# Editing a minibinder against an Arc-like DNA binding domain

The target is an Arc-like DNA binding domain-containing protein from Cyanobacteriota.

Target sequence: MSESIALELPESLAKKVKEIAALNRQGIEEMLIEWIDRTINEIPIEALPDEQVLALCNLQMGGQQQRIFSDLQARNSEELLNAQEVKKLNELMHVYRYGSVRKAKAMQVAVMRRLIPALNDFSYS

Starting binder: SDEEVEEIMEIAIRIAEMIDEYAEDGEITEEEAQRYKELIVRELAQAANLDPDEQYEFYEKVMNSR

A model of the two together, with the target as the first chain:
């Protein structure tokens, strides 16, 4: 599921972002999304409030993306993917693997904080 | 196997050890400990995208290890 957010950047920041995006041969929006995601993921999970820790424990790939991912994986094991599908699988694999380690660490923190009953309450949602 | 998969497995084992310790200390029942460990295994096996053989080994390691 995706949502749109609009923002205005200060002139000096916008100039730096444009310069870096040009050097990387990358779209500005794509680059900013990667930076925001990386920055959020560098915050130590043990520093997050209980509600945010529990949110990370409940992270799942969206239902549509999960179906696409499962289909691509099955066909990849049979060597049936074209080049575009391999690229899509690699993009989804990156997202999945990165989020999986964060989820595991969040569950460890939740258990250390004795938040286990809260985990059980939403495991069927 | 991938480094991420191994890291997730190690974390799951540590979680299971904590849950078992809580049951030994009387904070939770043995039935609650079993349910919580099964939840952890299910969620993390899915998150790690394990194939069926890997899922079986993961479950056995977490649920039957000490």
């Amino acid at each position: 599921m995706s949502e749109s957010i609009a923002l205005e950047l200060p002139e000096s920041l916008a100039k730096k972002v444009k310069e870096i995006a040009a050097l990387n041969r990358q779209g500005i929006e794509e680059m900013l999304i990667e930076w925001i995601d990386r920055t959020i993921n560098e915050i130590p999970i043990e520093a997050l409030p209980d509600e945010q820790v529990l949110a990370l424990c409940n992270l799942q790939m969206g239902g549509q993306q999960q179906r696409i991912f499962s289909d691509l994986q099955a066909r990849n094991s049979e060597e049936l993917l074209n080049a575009q599908e391999v690229k899509k699988l690699n993009e989804l694999m990156h997202v999945y693997r990165y989020g999986s380690v964060r989820k595991a660490k969040a569950m460890q923190v939740a258990v250390m904080r004795r938040l286990i009953p809260a985990l059980n309450d939403f495991s069927y949602s | 196997s991938d480094e991420e998969v191994e890291e997730i497995m190690e974390i799951a084992i540590r979680i299971a050890e904590m849950i078992d310790e809580y049951a030994e200390d009387g904070e939770i029942t043995e039935e609650e400990a079993q349910r919580y460990k099964e939840l952890i295994v299910r969620e993390l096996a899915q998150a790690a995208n394990l194939d069926p053989d890997e899922q079986y080994e993961f479950y056995e390691k977490v649920m039957n290890s000490r």

All structures and binding effects here were computed rather than measured, so they may be mistaken.

## I11L/Q46R

In the starting binder, the initial baseline, Ile11 in helix 1 packed against target Ala104 and Gln108, while Gln46 in helix 2 hydrogen-bonded to the backbone of target Tyr96. This mutant was predicted to bind worse and was dropped.

The binder shifted, leaving Leu11 against target Lys105 and Arg46 against Tyr96, close to the target's positively charged Lys103. Charge repulsion or leucine's different branching could be responsible, but the edits were not tested separately.

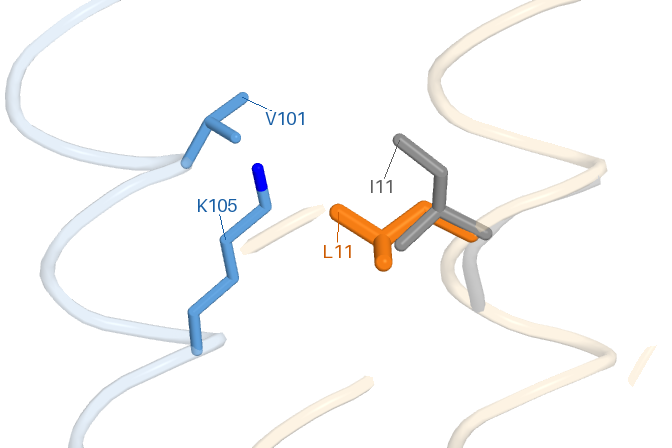
I11L near target Val101 and Lys105, with the old binder overlaid on the new pose (old side chain gray, new orange, target residues blue). Throughout, dashed lines are the polar contacts of just the one model drawn; the text counts only contacts that most of the models share.

## Y36R

Binder Tyr36, in helix 2, lay against target Ile116 and Asn120. With arginine there, predicted binding was unchanged, and the baseline stayed. Arg36 still reached Ile116, probably with its aliphatic stem, so the ring seemed dispensable.

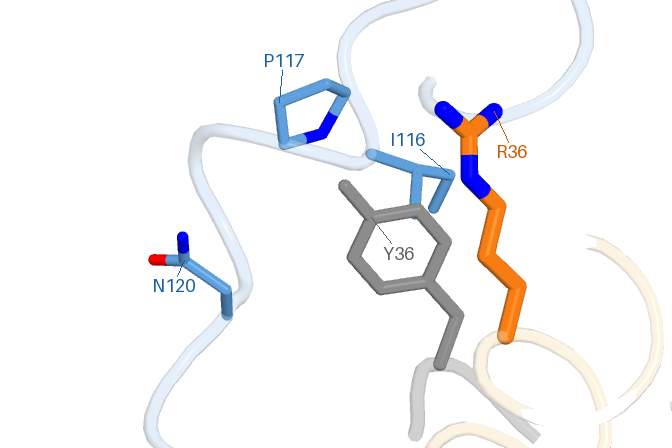
Y36R with target Ile116, Pro117 and Asn120.

## E4F

Near the start of helix 1, binder Glu4 touched target Val101. Phenylalanine was predicted to strengthen binding, and this mutant became the baseline.

Phe4 spread across target Arg97, Ser100 and Val101. A nonpolar ring likely suits this patch because it can cover both the valine and the arginine's hydrocarbon stem without taking a carboxylate out of water.

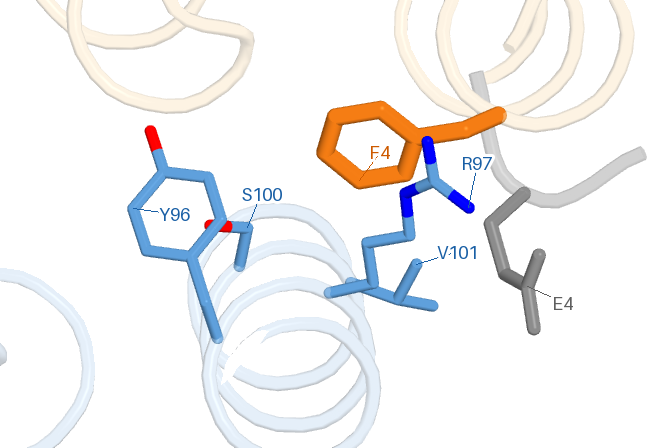
E4F with target Tyr96, Arg97, Ser100 and Val101.

## F4Y/E7V

Phe4 covered target Arg97, Ser100 and Val101, and Glu7, a turn along the binder helix, also rested on Val101. Computed binding held steady, so neither edit was kept.

Tyr4 retained only Arg97, and Val7 scarcely reached Val101. Binder Ile8 picked up target Ala104, which may have compensated.

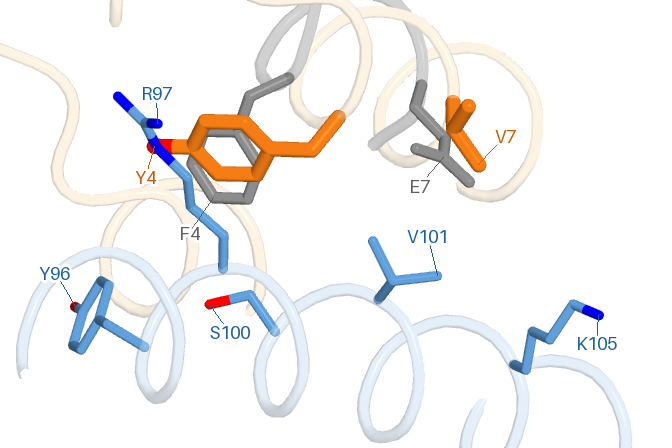
F4Y/E7V with target Arg97, Ser100, Val101 and Lys105.

## Y22H

Late in helix 1, binder Tyr22 packed against target Val111, Arg114 and Ile116, hydrogen-bonding to Arg114 and the Val111 backbone. Histidine left predicted binding about level and was not adopted.

His22 kept the packing on Val111 and Arg114 and the bond to Arg114. Those contacts were apparently enough.

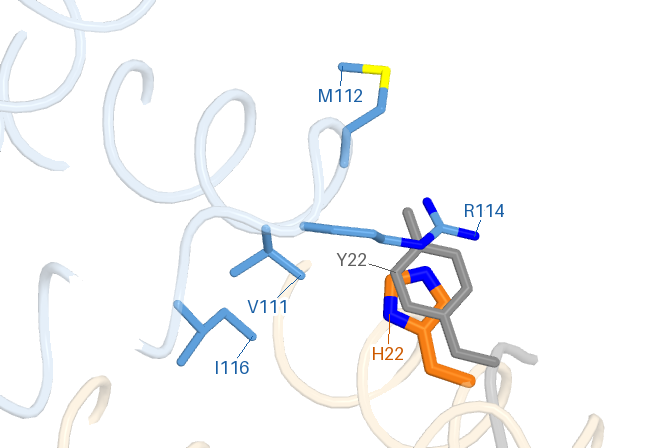
Y22H with target Val111, Arg114 and Ile116.

## E27Q/L39M

Glu27, in a binder loop, formed a salt bridge with target Arg114, and Leu39 in helix 2 touched target Leu119 and Asn120. The mutant was predicted to bind about as well as the baseline, which stood.

Gln27 hydrogen-bonded to Arg114, and Met39 stayed on Leu119. A neutral partner may serve this arginine adequately, since water weakens exposed salt bridges.

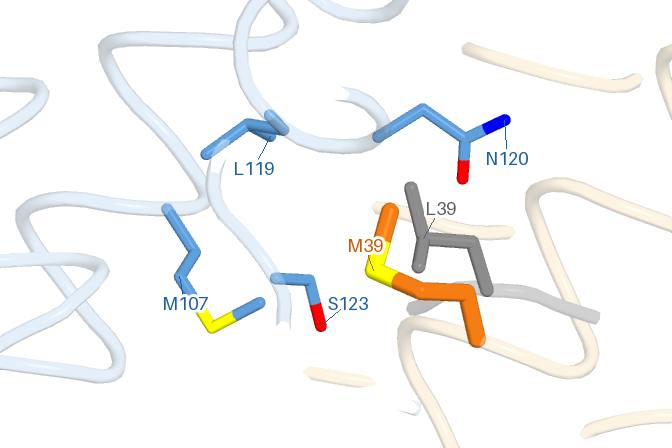
L39M with target Leu119 and Asn120.

## Y36G

This edit removed the side chain of binder Tyr36, which rested on target Ile116 and Asn120. Computed binding hardly moved, and tyrosine stayed.

Gly36 only grazed target Leu119, and binder Tyr22 lost Ile116. Tolerating so large a deletion suggests this patch contributed little.

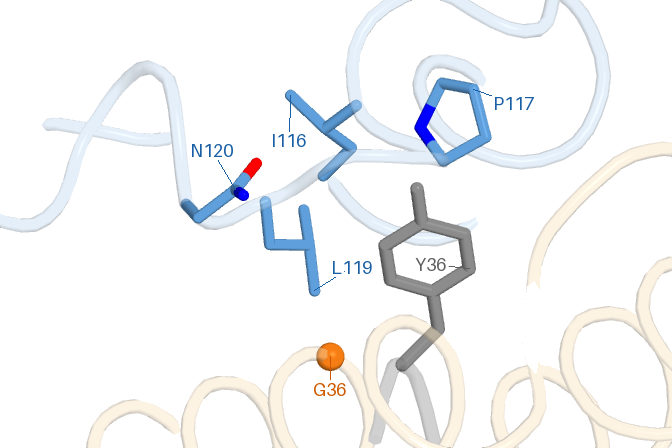
Y36G with target Ile116, Leu119 and Asn120.

## Y36R/A47L

Binder Tyr36 still contacted target Ile116 and Asn120, while Ala47, late in helix 2, made backbone hydrogen bonds with target Tyr96 and Ser100. Predicted binding was improved, and both edits entered the baseline.

Arg36 touched Ile116. Leu47 kept the Tyr96 bond and packed against target Ser100 and Lys103. Since Y36R alone had been neutral on the starting binder, leucine is the likelier contributor, perhaps by filling space along the lysine's stem that alanine could not reach.

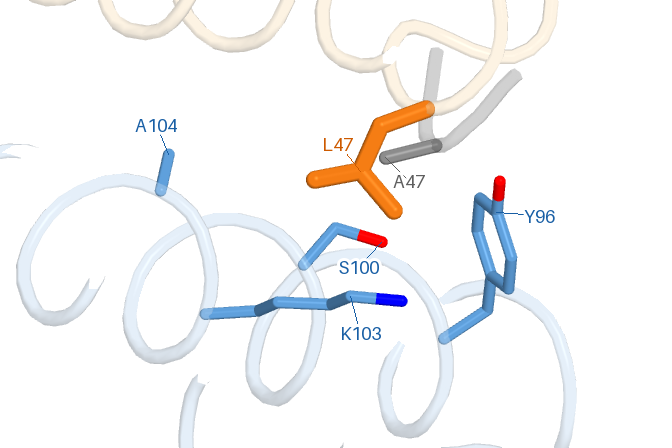
A47L with target Tyr96, Ser100 and Lys103.

## F4E

Binder Phe4, lying over target Arg97, Ser100 and Val101, was returned to glutamate. Computed binding went down sharply, and phenylalanine was retained.

Glu4 still touched Arg97 and Val101, and farther away binder Tyr22 lost its packing on target Val111. Being next to an arginine evidently did not make up for the missing ring, which supports the idea that this patch favors nonpolar cover.

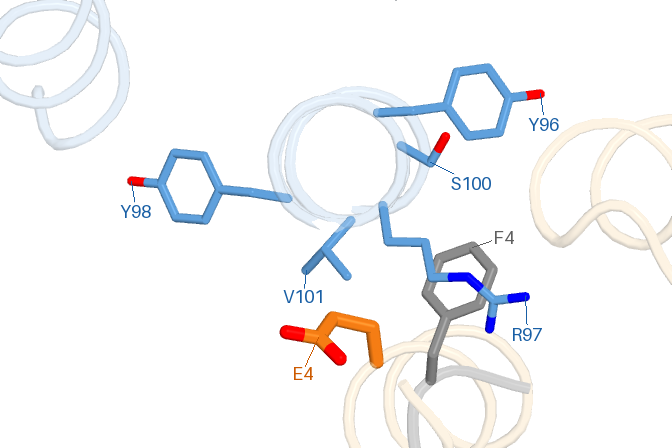
F4E with target Arg97, Ser100 and Val101.

## L39E

By now binder Leu39 only brushed target Asn120. Glutamate made no real difference to predicted binding and was left out. Glu39 barely reached target Leu119, so its charge could presumably stay in water.

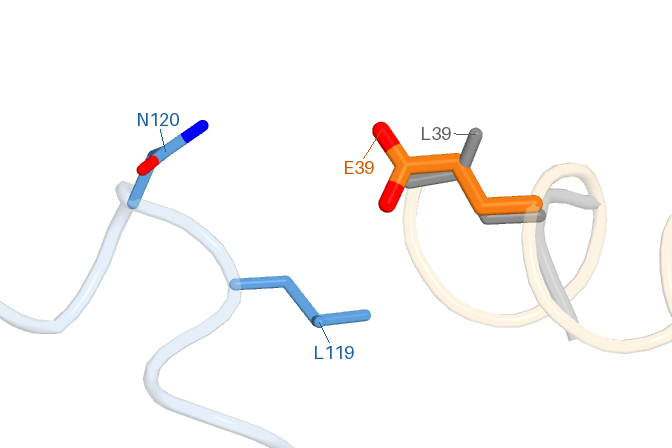
L39E with target Leu119 and Asn120.

## I8L/R36K

Binder Ile8, in helix 1, packed on target Val101, and Arg36 on target Ile116. Predicted binding was unchanged for this pair, as was the baseline.

Leu8 kept Val101. Lys36 kept Ile116 and added hydrogen bonds to the target backbone at Ile116 and Leu119. Such bonds may earn little because they replace bonds to water.

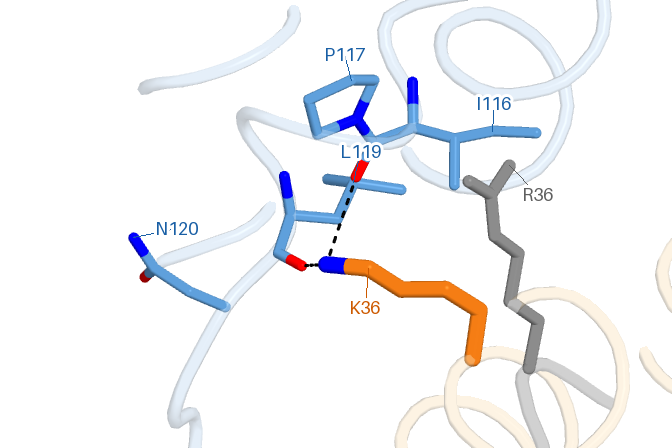
R36K with target Ile116 and Leu119.

## E7L

Binder Glu7 rested on target Val101 and formed a salt bridge with target Lys105. Computed binding was much the same with leucine, which was not kept.

Leu7 preserved the Val101 contact without the bridge. Either the charge pair was worth little or nonpolar packing offset its loss.

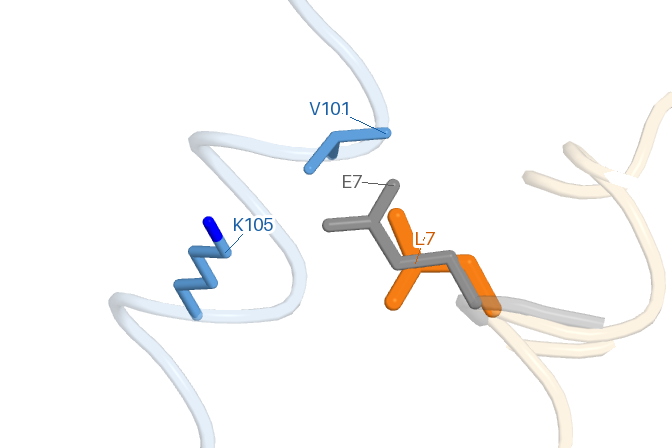
E7L with target Val101 and Lys105.

## Y22L/L47I

Binder Tyr22 packed on and hydrogen-bonded to target Val111 and Arg114. Leu47 lay against target Ser100 and Lys103, with a backbone bond to Tyr96. Together the edits were predicted to weaken binding, and both were discarded.

Ile47 kept the same partners, but Leu22 lost Val111 and the hydrogen bonds, barely reaching Arg114. Elsewhere, binder Ile11 lost target Gln108 and binder Asn49 lost Tyr96. Position 22 is the more obvious suspect, although isoleucine's β-branch may also fit less well at 47.

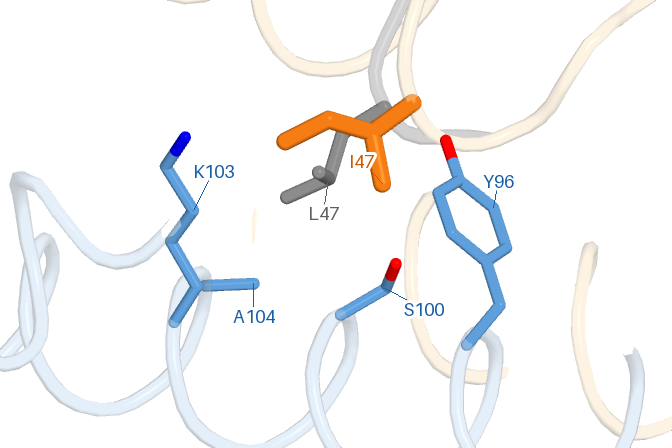
L47I with target Tyr96, Ser100 and Lys103.

## Y22M

Binder Tyr22, with its packing and hydrogen bonds at target Val111 and Arg114, was next changed alone. The methionine mutant was predicted to bind similarly, and tyrosine remained.

Met22 made neither hydrogen bond but packed on both residues. Alongside the histidine and leucine mutants, this suggests that reaching them mattered more than bonding to them.

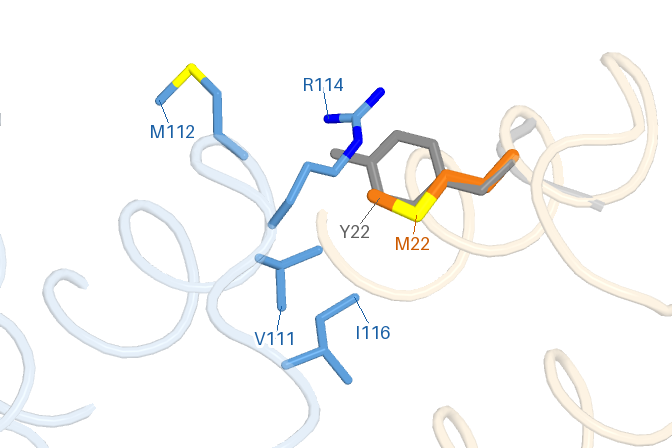
Y22M with target Val111 and Arg114.

## E43D

In helix 2, binder Glu43 formed a salt bridge with target Lys103 and leaned on Met107. Shortening it to aspartate left computed binding flat, and the baseline stood.

Asp43 lost the bridge and scarcely touched Met107, so neither contact appeared essential.

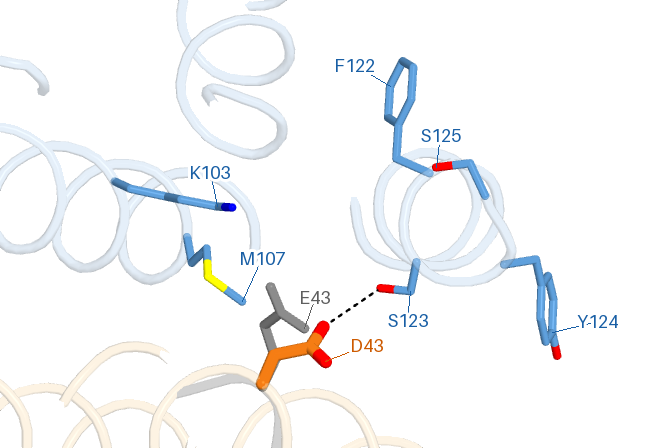
E43D with target Lys103 and Met107.

## M18L/E43Q

Binder Met18, in helix 1, contacted target Gln108, Val111 and Met112, while Glu43 engaged target Lys103 and Met107. Predicted binding was essentially unchanged, and neither edit was carried forward.

Leu18 held Val111 and Met112, probably the useful nonpolar part of its patch. Gln43 stayed on Met107 without a salt bridge, again suggesting that the charge was optional.

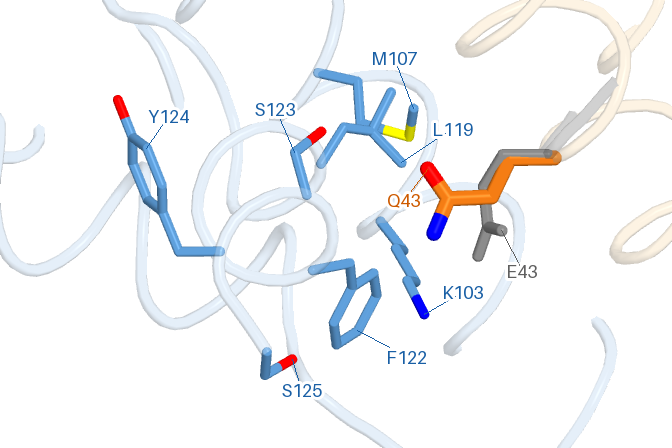
E43Q with target Lys103 and Met107.

## R42N

Binder Arg42, in helix 2, had no lasting contact with the target. Asparagine had no clear effect on computed binding and was not adopted. Asn42 made no lasting contact either, which likely explains the indifference.

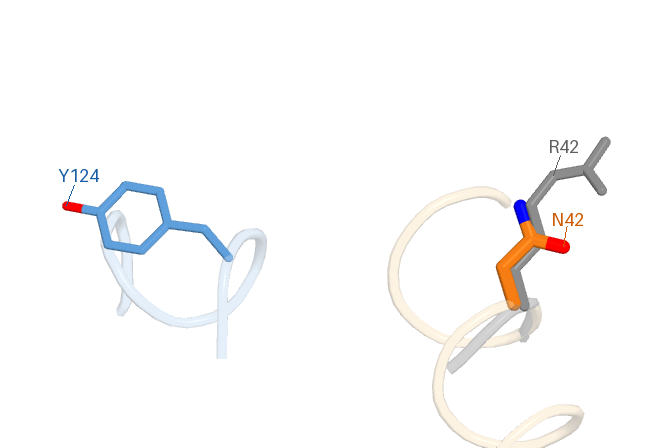
R42N with target Tyr124.

## Y22R/E43D

Binder Tyr22 sat against target Val111 and Arg114, and Glu43 against target Lys103 and Met107. This mutant was predicted to bind on a par with the baseline, which was kept.

Asp43 had no persistent target contact. Arg22 packed on Val111 and Arg114 and hydrogen-bonded to the target backbone at Val111 and Met112. These contacts may have balanced the repulsion from nearby Arg114.

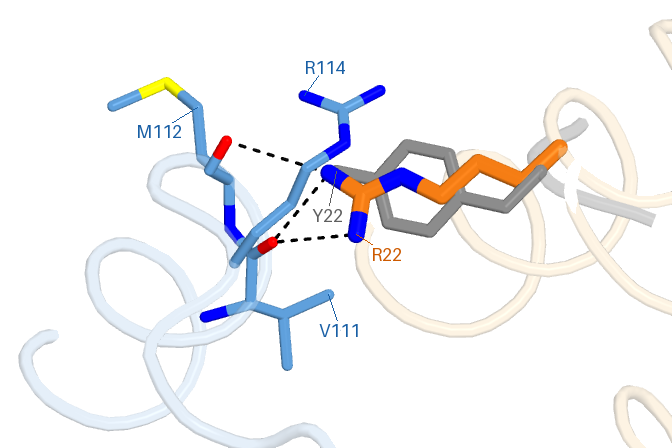
Y22R with target Val111, Met112 and Arg114.

## R36S

Binder Arg36 rested on target Ile116. With serine, computed binding stayed about the same, and the edit was set aside.

Ser36 only skimmed target Pro117 and Phe122. As with glycine, a small residue seemed to cost little here.

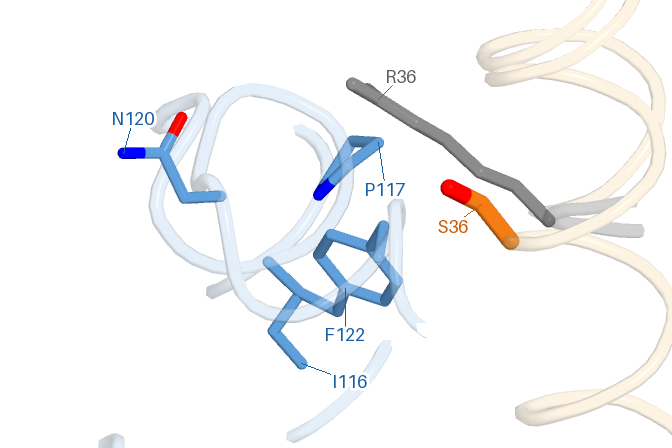
R36S with target Ile116, Pro117 and Phe122.

## The final design

The best design carried E4F/Y36R/A47L. It was predicted to bind far better than the starting binder, with a confidently modelled interface.

Final binder: SDEFVEEIMEIAIRIAEMIDEYAEDGEITEEEAQRRKELIVRELAQLANLDPDEQYEFYEKVMNSR

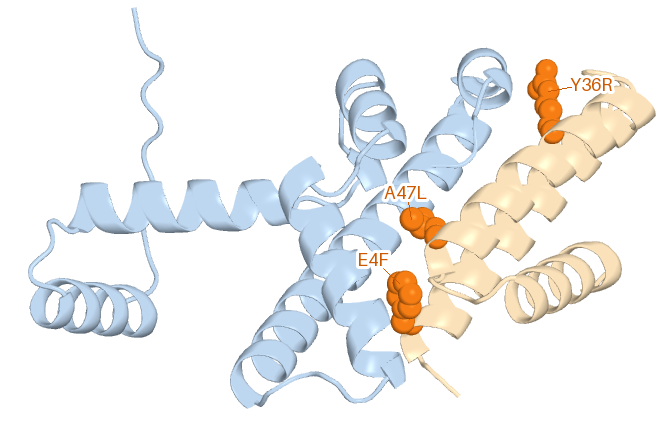
The final complex, with the target pale blue, the binder pale orange and the side chains that differ from the start as orange spheres.

## What the target wants from a binder

The predictions favor nonpolar cover along the target's helical surface from Tyr96 to Met112. The clearest case is binder position 4, where an aromatic ring suited target Arg97, Ser100 and Val101. Phenylalanine was favored in both directions, and tyrosine was tolerated alongside E7V. Leucine at binder position 47, against target Ser100 and Lys103, was the probable second gain.

Binder Ile8, Ile11, Ile15, Met18, Ile40 and Leu44 supplied the remaining nonpolar face, meeting target Val101, Ala104, Met107, Gln108, Val111 and Met112. Leucine was tolerated at 8 and 18 in paired edits, while 15, 40 and 44 were never varied. Binder position 22 appears to need a side chain that reaches target Val111 and Arg114, as tyrosine, histidine, methionine and arginine did.

The salt bridges from binder positions 7, 27 and 43 could each be given up with little predicted cost, and positions 36, 39 and 42 accepted every replacement tried. The predictions argue most strongly against glutamate at position 4. They also disfavor I11L/Q46R and Y22L/L47I, though in neither pair can the loss be assigned to one edit.